Q: The target, a DUF3617 domain-containing protein from Burkholderiales, has this sequence: MVFITSCLLASSLAFAQSSTKPGLWEITSKMSSPTNPQLNKQMEEAQKQMAAMPPAQRKMMEEMMAKQGVSMSPAAGGATAIKVCISPEMASRPPMEQRQGCTYKFSQSGSTHNFSFQCTNPPGDGEGQITFANADSYSGKMRINSMQGGKKETMDMQTTGKFLGANCGAIKPMQSAAK

The starting design, a 70-residue minibinder, has this one: SNEEYLRAVEKEMKALVKVLTYVHMLFRAHVGEEKFRGFLAGLKAERLKLEGNPEAREIIRRHFQIVEDL

Folding the sequences together gives this model.
Amino acid sequence: MVFITSCLLASSLAFAQSSTKPGLWEITSKMSSPTNPQLNKQMEEAQKQMAAMPPAQRKMMEEMMAKQGVSMSPAAGGATAIKVCISPEMASRPPMEQRQGCTYKFSQSGSTHNFSFQCTNPPGDGEGQITFANADSYSGKMRINSMQGGKKETMDMQTTGKFLGANCGAIKPMQSAAK
Amino acid sequence: SNEEYLRAVEKEMKALVKVLTYVHMLFRAHVGEEKFRGFLAGLKAERLKLEGNPEAREIIRRHFQIVEDL
């Protein structure tokens, strides 16, 4: 069951992309819900299953995902590390999309970028901030609120980003779907 | 046997679906909806190319429907 509808330009990378250089980035994130302990257990179990996957099966999955522009792995403290190749086009554009029925705001103070959004169909809102320690690294946090079956669900996400280099290696740039 | 093969395909698809169910919120947040959907479409197409067996393709389609409905 999905408790968070992605009706949002909820990507902290979307704000970071205006300041992010093209190349291979490692993004490490952890999500938790202060309002749904059962969802936290489900997410923890899924991550344990990912970490316990037999080596040959894991390698095959990682190779398939890299062809589509992503490498994922478990990280310390229950986080997930995602390697992604940021193209020059992705690095130069504003937030990737503003969904119909949503509005968003963003502001910048020095190296800190603040953003928020509000949506009406489905209902939801969120806010967060990203701070660049330098051109090669950032950290941030986000809180997303949504309604699921008449019940308010909240998700918290903490993230860090680290530039690994201009050469993406075996990880191809991500492709867009027409829909 | 064909049954052993289909069981292995289904096991692999179930594992992938669990990973994608967990990571879809993270992934959408970082790459946006359009890139996330492109990623899912690419994974599905890659799995379908690996299967010439119609029953295996139906297993893949059924399980990916769960992810696409997220």

What is the site like?

A: It is rich in methionine. Target helices supply Met43, Met50, Met60, Met61, Met64 and Met65, interspersed with glutamines, while strands supply Ser29, Met31, Val70, Met72, Thr80 and Ile82. The starting design cannot be placed on the target with confidence. Every structure and binding effect here is computed, not measured.

Q: Which way does predicted affinity move with Ala15Trp/Lys18Val/Glu34Asn in the binder?

A: Upward, making this the best design so far. A credible pose appears, with binder Trp15 against target Gln49 and Met53, Val18 against target Ala46, and Asn34 hydrogen-bonded to target Glu97. A more hydrophobic first helix plausibly suits this surface, but no mutation can be credited individually.

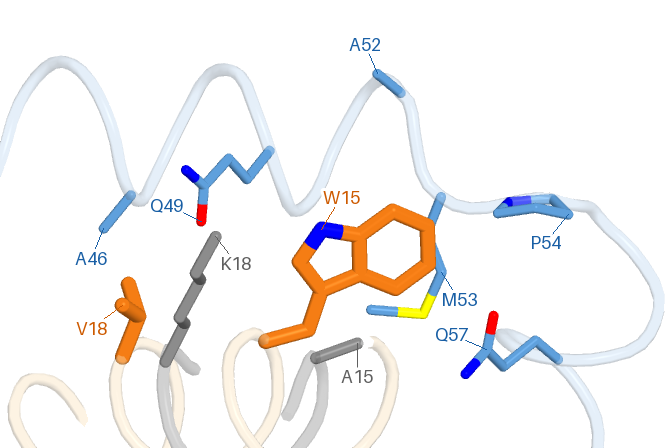
Ala15Trp and Lys18Val near target Ala46, Gln49 and Met53, with old side chains gray, new ones orange and target residues blue. Throughout, dashed lines are the polar contacts of just the one model drawn; some don't hold up in repeat predictions, and the text doesn't count them.

Q: Tell me whether adding His24Arg/Leu43Phe affects binding.

A: It seems to: predicted binding improves greatly, and this mutant becomes the best design so far. Binder Leu43 lay against target Met64 and Met65; in a shifted pose, Phe43 meets Met60, Met61 and Met64. Flexible methionines mold well around aromatic rings, which may explain the gain. Arg24 only grazes target Ile4, where histidine had no steady contact, but its contribution cannot be separated. Binder Val19, Tyr22 and Val23 also gain contacts, while some others disappear.

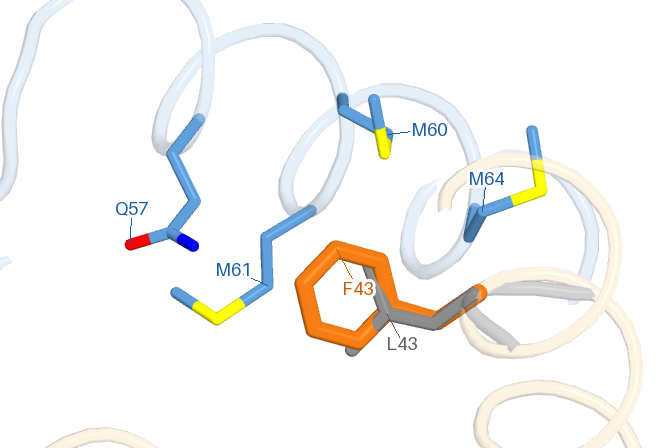
Leu43Phe near target Met60, Met61 and Met64, with the old binder overlaid on the new pose.

Q: Is Trp15Ala/Arg47Met/Leu70Asp a gain, a loss or neutral?

A: Neutral in the prediction, so it is not kept. Binder position 15 still touches target Gln49 as alanine, suggesting that the large ring is dispensable. Position 47 only skims target Met60 before and after, now brushing Gln57 too, and position 70 has no steady contact either way. Binder Arg28 loses its hydrogen bond to the target's Ser6 backbone without evident cost.

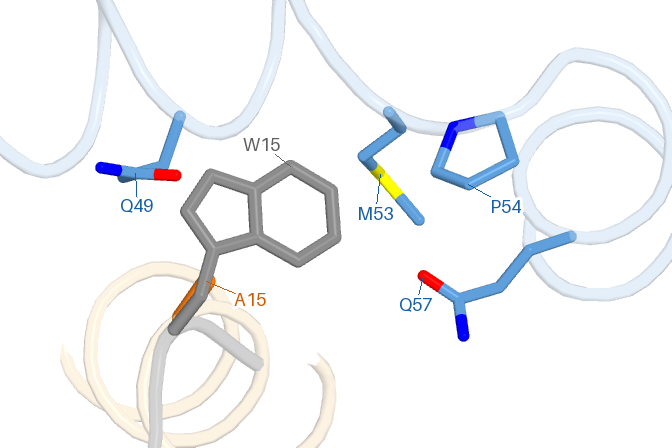
Trp15Ala near target Gln49, Met53 and Gln57.

Q: Suppose Trp15Ala/Tyr22Phe/Glu46Lys were introduced. What would happen?

A: Binding would probably weaken sharply, so the mutant is dropped. Binder Tyr22 rests against target Met43, Ala46 and Gln47 and hydrogen-bonds to Gln47 and Thr80. Phenylalanine lacks the hydroxyl, loses those bonds and sits by target Ser29, Met31 and Thr80 in a shifted pose. Binder Lys46 keeps target Met64 but trades Met60 for Lys67. Since Trp15Ala was tolerated before, suspicion falls on the other two mutations.

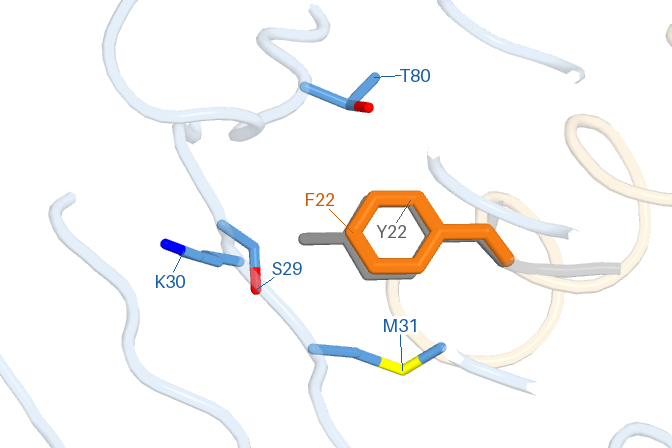
Tyr22Phe near target Ser29, Met31 and Thr80, with the old binder overlaid on the new pose.

Q: Where does affinity go with Glu12Tyr/Arg28Ser/Gly42Leu?

A: Steeply downward, by prediction, and the best design so far stands. Binder Arg28 hydrogen-bonds to the target backbone at Ser6 and, through its own backbone, at Ala10; serine merely brushes Leu8. Binder Tyr12 preserves the bond to target Gln57, and Leu42 gains contact with target Met64 and Lys67, while binder Lys35 loses target Gln68. The Ser6 bond was lost harmlessly before, so it cannot explain this alone.

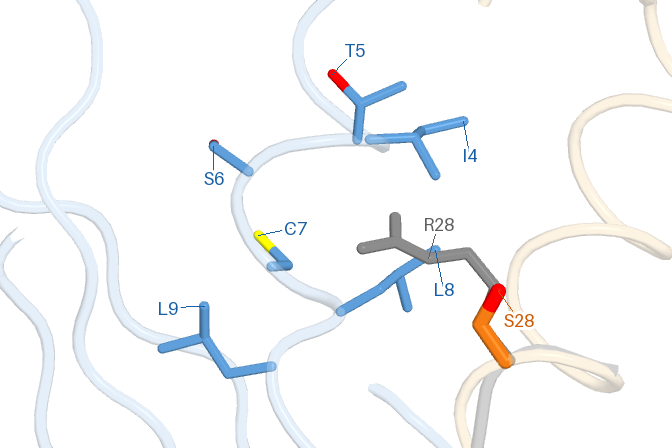
Arg28Ser beside target residues Ile4 through Leu9.

Q: Does Tyr22Phe/Glu46Lys, with Trp15 left in place, affect binding?

A: It seems to: predicted binding weakens greatly, and the pair is discarded. No reliable pose remains, so there are no new contacts to read. Keeping the tryptophan evidently cannot make up for removing the binder's Tyr22 hydroxyl and reversing the charge at position 46, beside target Met60 and Met64.

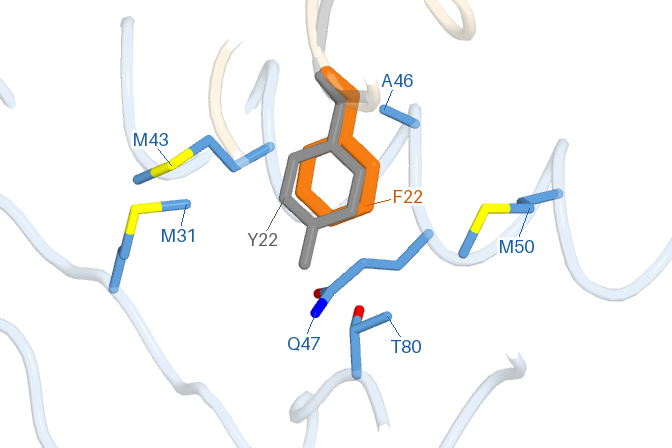
Tyr22Phe near target Met43, Gln47 and Thr80, with the mutant overlaid on the earlier pose.

Q: How would you label Met25Leu/Glu46Lys/Leu50Glu: gain, loss or neutral?

A: Neutral, as modeled, and not carried forward. Binder Leu25 retains target Met31 and Met43 but gives up Ile4. Lys46 keeps target Met60 without Met64, and Glu50 only skims the Met60 that leucine leaned on. Tolerance of Glu46Lys here points to Tyr22Phe as the likely cause of the earlier losses it shared.

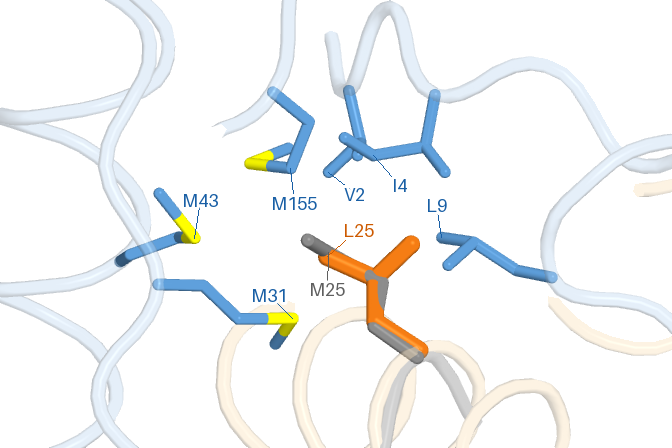
Met25Leu near target Ile4, Met31 and Met43.

Q: What would Val17Ala/Leu26Phe do?

A: It would probably weaken binding severely, so it is set aside. Binder position 17 has no steady target contact in either form. Binder Leu26 nestles among target Met31, Met72, Thr80 and Ile82. Phenylalanine loses Met31, the pose shifts, and neighboring binder Phe27 leaves target Met65 and Met72. The ring may be too bulky for this spot, though an effect of Val17Ala on the binder itself is not excluded.

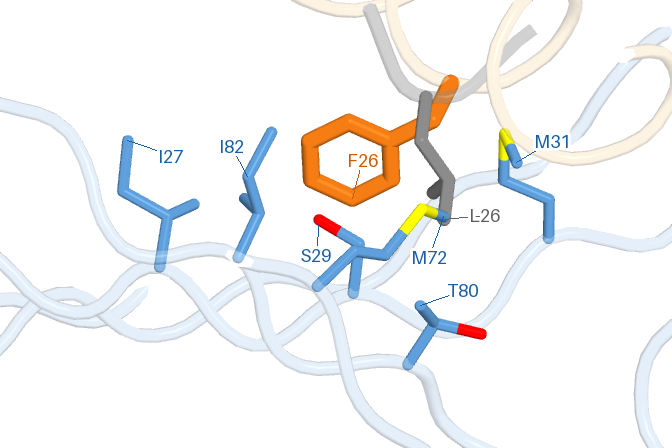
Leu26Phe among target Met31, Met72, Thr80 and Ile82.

Q: In which direction does Arg24Gly/Gly32Asp/Lys35Tyr move affinity?

A: Far downward in the prediction, and it is not adopted. Binder Gly24 loses the faint touch on target Ile4. Asp32, replacing a loop glycine that brushed target Leu13, forms a salt bridge with target Arg93 but sits near the like-charged Glu97. Tyr35 leaves target Gln68 for Met90 and the stretch from Met174 to Ser176. The pose shifts, separating binder Tyr22 from target Met43. Putting glycine into a helix and removing it from a loop may also strain the binder.

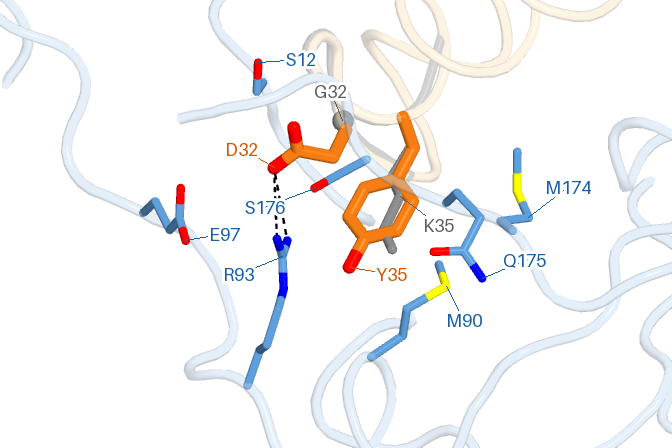
Lys35Tyr and Gly32Asp near target Met90, Arg93, Glu97 and Met174, with the old binder overlaid on the new pose.

Q: Tell me whether Trp15Ala/Leu70Asp changes binding.

A: It doesn't appear to in the models, so the best design so far stays. Binder Ala15 has only a light touch on target Gln49, where tryptophan lay against it, and the previously uninvolved position 70 just reaches target Val2. Both positions look peripheral, and the bond from binder Arg28 to target Ser6 again seems expendable.

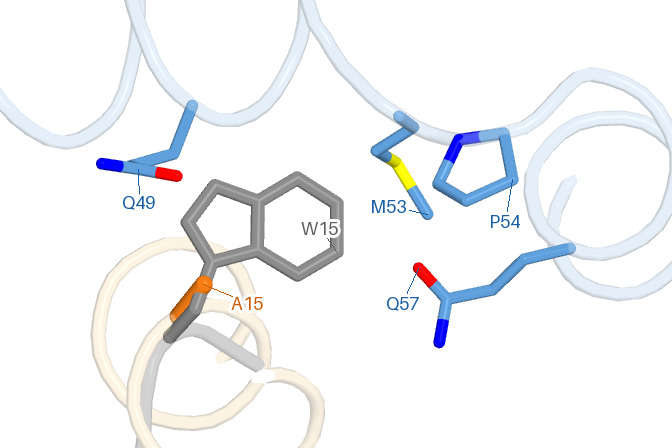
Trp15Ala beside target Gln49, Met53, Pro54 and Gln57.

Q: Gain, loss or neutral for Val31Trp/Glu46Trp?

A: A large predicted loss, so neither is kept. Binder Val31 fits against target Val70 and Met174; tryptophan keeps Met174 but reaches Ile82 and Val84 instead of Val70. Trp46 meets target Met60 and Met64, just as glutamate did. The pose shifts, and binder Glu12, Val19 and Val23 lose target Gln57, Gln49 and Met65, respectively. The added bulk, perhaps mainly at position 31, may lever the first helix out of place.

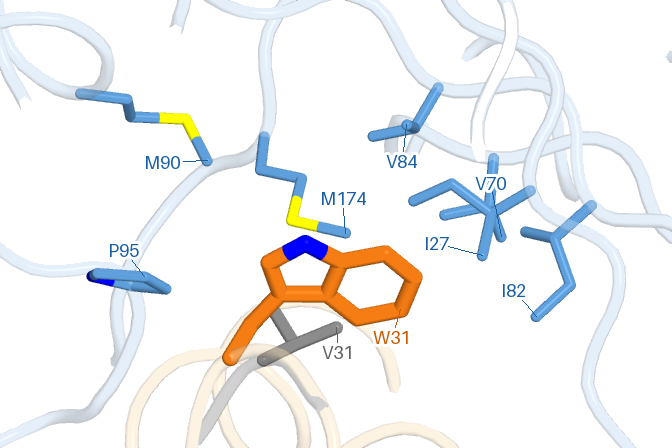
Val31Trp near target Val70, Ile82, Val84 and Met174, with the old binder overlaid on the new pose.

Q: Suppose the binder carried Glu12Lys/Phe39Glu/Phe43Ile. What then?

A: Binding would probably be much weaker, and the mutant is dropped. The prediction no longer settles on a pose. Binder Phe39 and Phe43 together cover target Met60, Met61, Met64 and Met65, so a charged glutamate and a smaller isoleucine plausibly dismantle that hydrophobic patch. The hydrogen bond from binder Glu12 to target Gln57 is also at stake, and the effects cannot be separated.

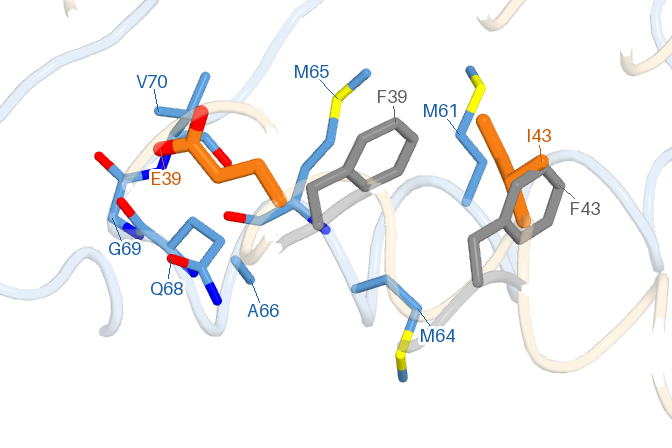
Phe39Glu and Phe43Ile near target Met61, Met64 and Met65, with the mutant overlaid on the earlier pose.

Q: Which way does affinity move with Ala29Lys/Phe39Tyr?

A: Sharply downward, as computed, so this is not kept either. The binder's placement becomes uncertain. Its Ala29 sits against target Met157, with its backbone bonded to target Ser12 and Leu13, which may leave little room for lysine. Tyr39 would bring a polar hydroxyl among target Met61, Met64 and Met65. Either could be responsible.

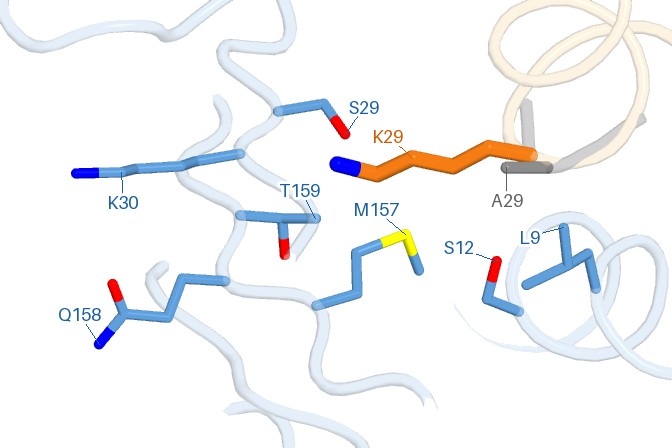
Ala29Lys near target Ser12, Ser29 and Met157, with the mutant overlaid on the earlier pose.

Q: Does Trp15Arg/Val18Phe affect binding?

A: Apparently not in the prediction, so the best design so far is unchanged. Binder Arg15 only grazes the target Gln49 that tryptophan rested on. Phe18 keeps valine's contacts with target Glu45 and Ala46 and adds Met1, Gln42 and Gln49. There seems to be room here, but the extra contact brings no net benefit.

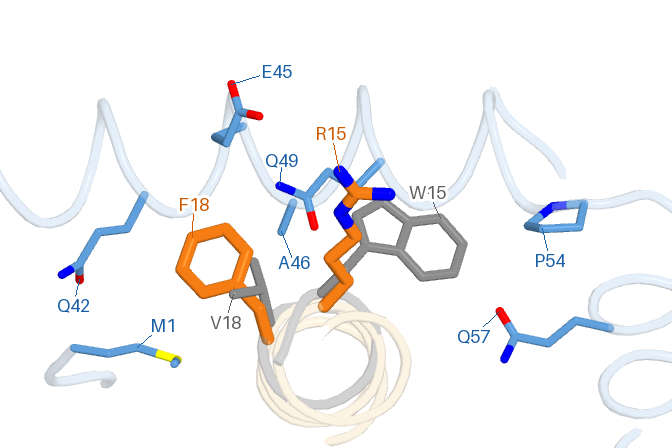
Val18Phe and Trp15Arg near target Gln42, Glu45, Ala46 and Gln49.

Q: Label Tyr22Arg/Arg24Lys/Arg28Met as gain, loss or neutral.

A: Loss, predicted to be large, and it is discarded. Binder Arg22 still hydrogen-bonds to target Gln47 and Thr80 and adds a bond to the Met43 backbone, but swaps tyrosine's packing along that helix for Met31. Lys24 loses the slight contact with target Ile4, Met28 forfeits arginine's bonds to target Ser6 and Ala10, and the pose shifts. Hydrogen bonds alone may not suffice at position 22, though Arg28Met could also be to blame.

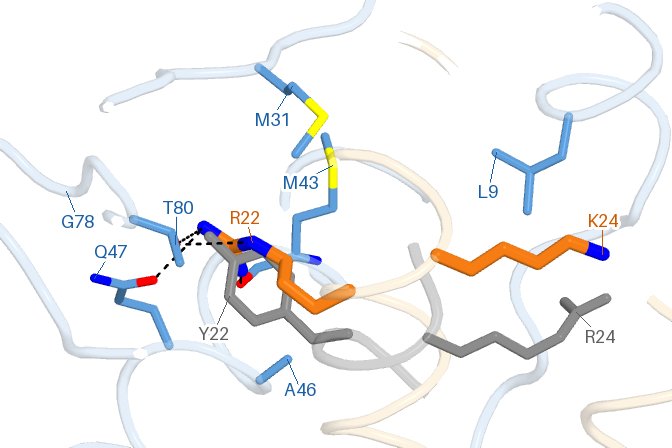
Tyr22Arg and Arg24Lys near target Met31, Met43, Gln47 and Thr80.

Q: What would happen with Val23Ser/Val31Lys/Arg47Asp?

A: Binding would probably weaken greatly, so the mutant is not retained. No dependable pose emerges. Binder Val23 ordinarily contacts target Met65 and Met72, and Val31 contacts target Val70 and Met174, so polar replacements likely suit both poorly. Binder Arg47 only skims target Met60, making it a less obvious suspect.

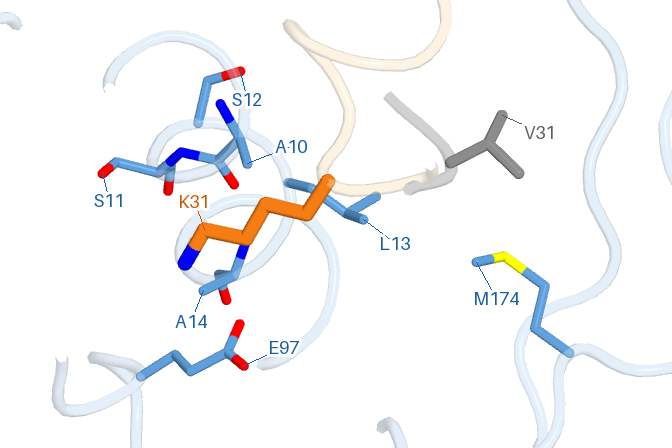
Val31Lys near target Leu13, Glu97 and Met174, with the mutant overlaid on the earlier pose.

Q: Which design is best overall?

A: The one carrying Ala15Trp/Lys18Val/His24Arg/Glu34Asn/Leu43Phe. It has a confidently modeled interface and is predicted to bind far better than the start. Its sequence is: SNEEYLRAVEKEMKWLVVVLTYVRMLFRAHVGENKFRGFLAGFKAERLKLEGNPEAREIIRRHFQIVEDL

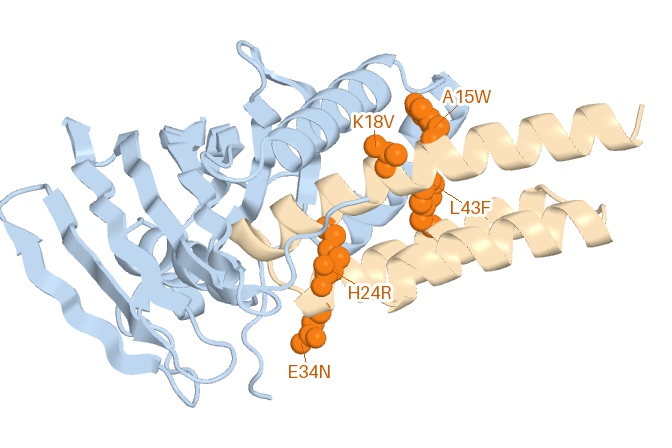
The whole final complex, with the target pale blue, the binder pale orange and side chains that differ from the start as orange spheres.

Q: What does this target want from a binder?

A: The predictions favor a closely fitted hydrophobic face, although mutations made in groups leave individual roles inferred. On the binder's first helix, Tyr22 offers both a ring for packing and a hydroxyl for target Gln47 and Thr80. Val23, Leu26 and Val31 supply modest nonpolar side chains, Phe27 covers target Met65, Val70 and Met72, and Ala29 stays small. Arg28 and His30 add hydrogen bonds. On the second helix, phenylalanines at 39 and 43 suit the target's methionine cluster.

Binder positions 15, 18, 47, 50 and 70 look more forgiving. The predictions argue against replacing Tyr22 or Arg28, adding bulk at 26, 29 or 31, and putting polar or charged groups at 23, 31 or 39. New contacts that come with displacing this pose are not favored.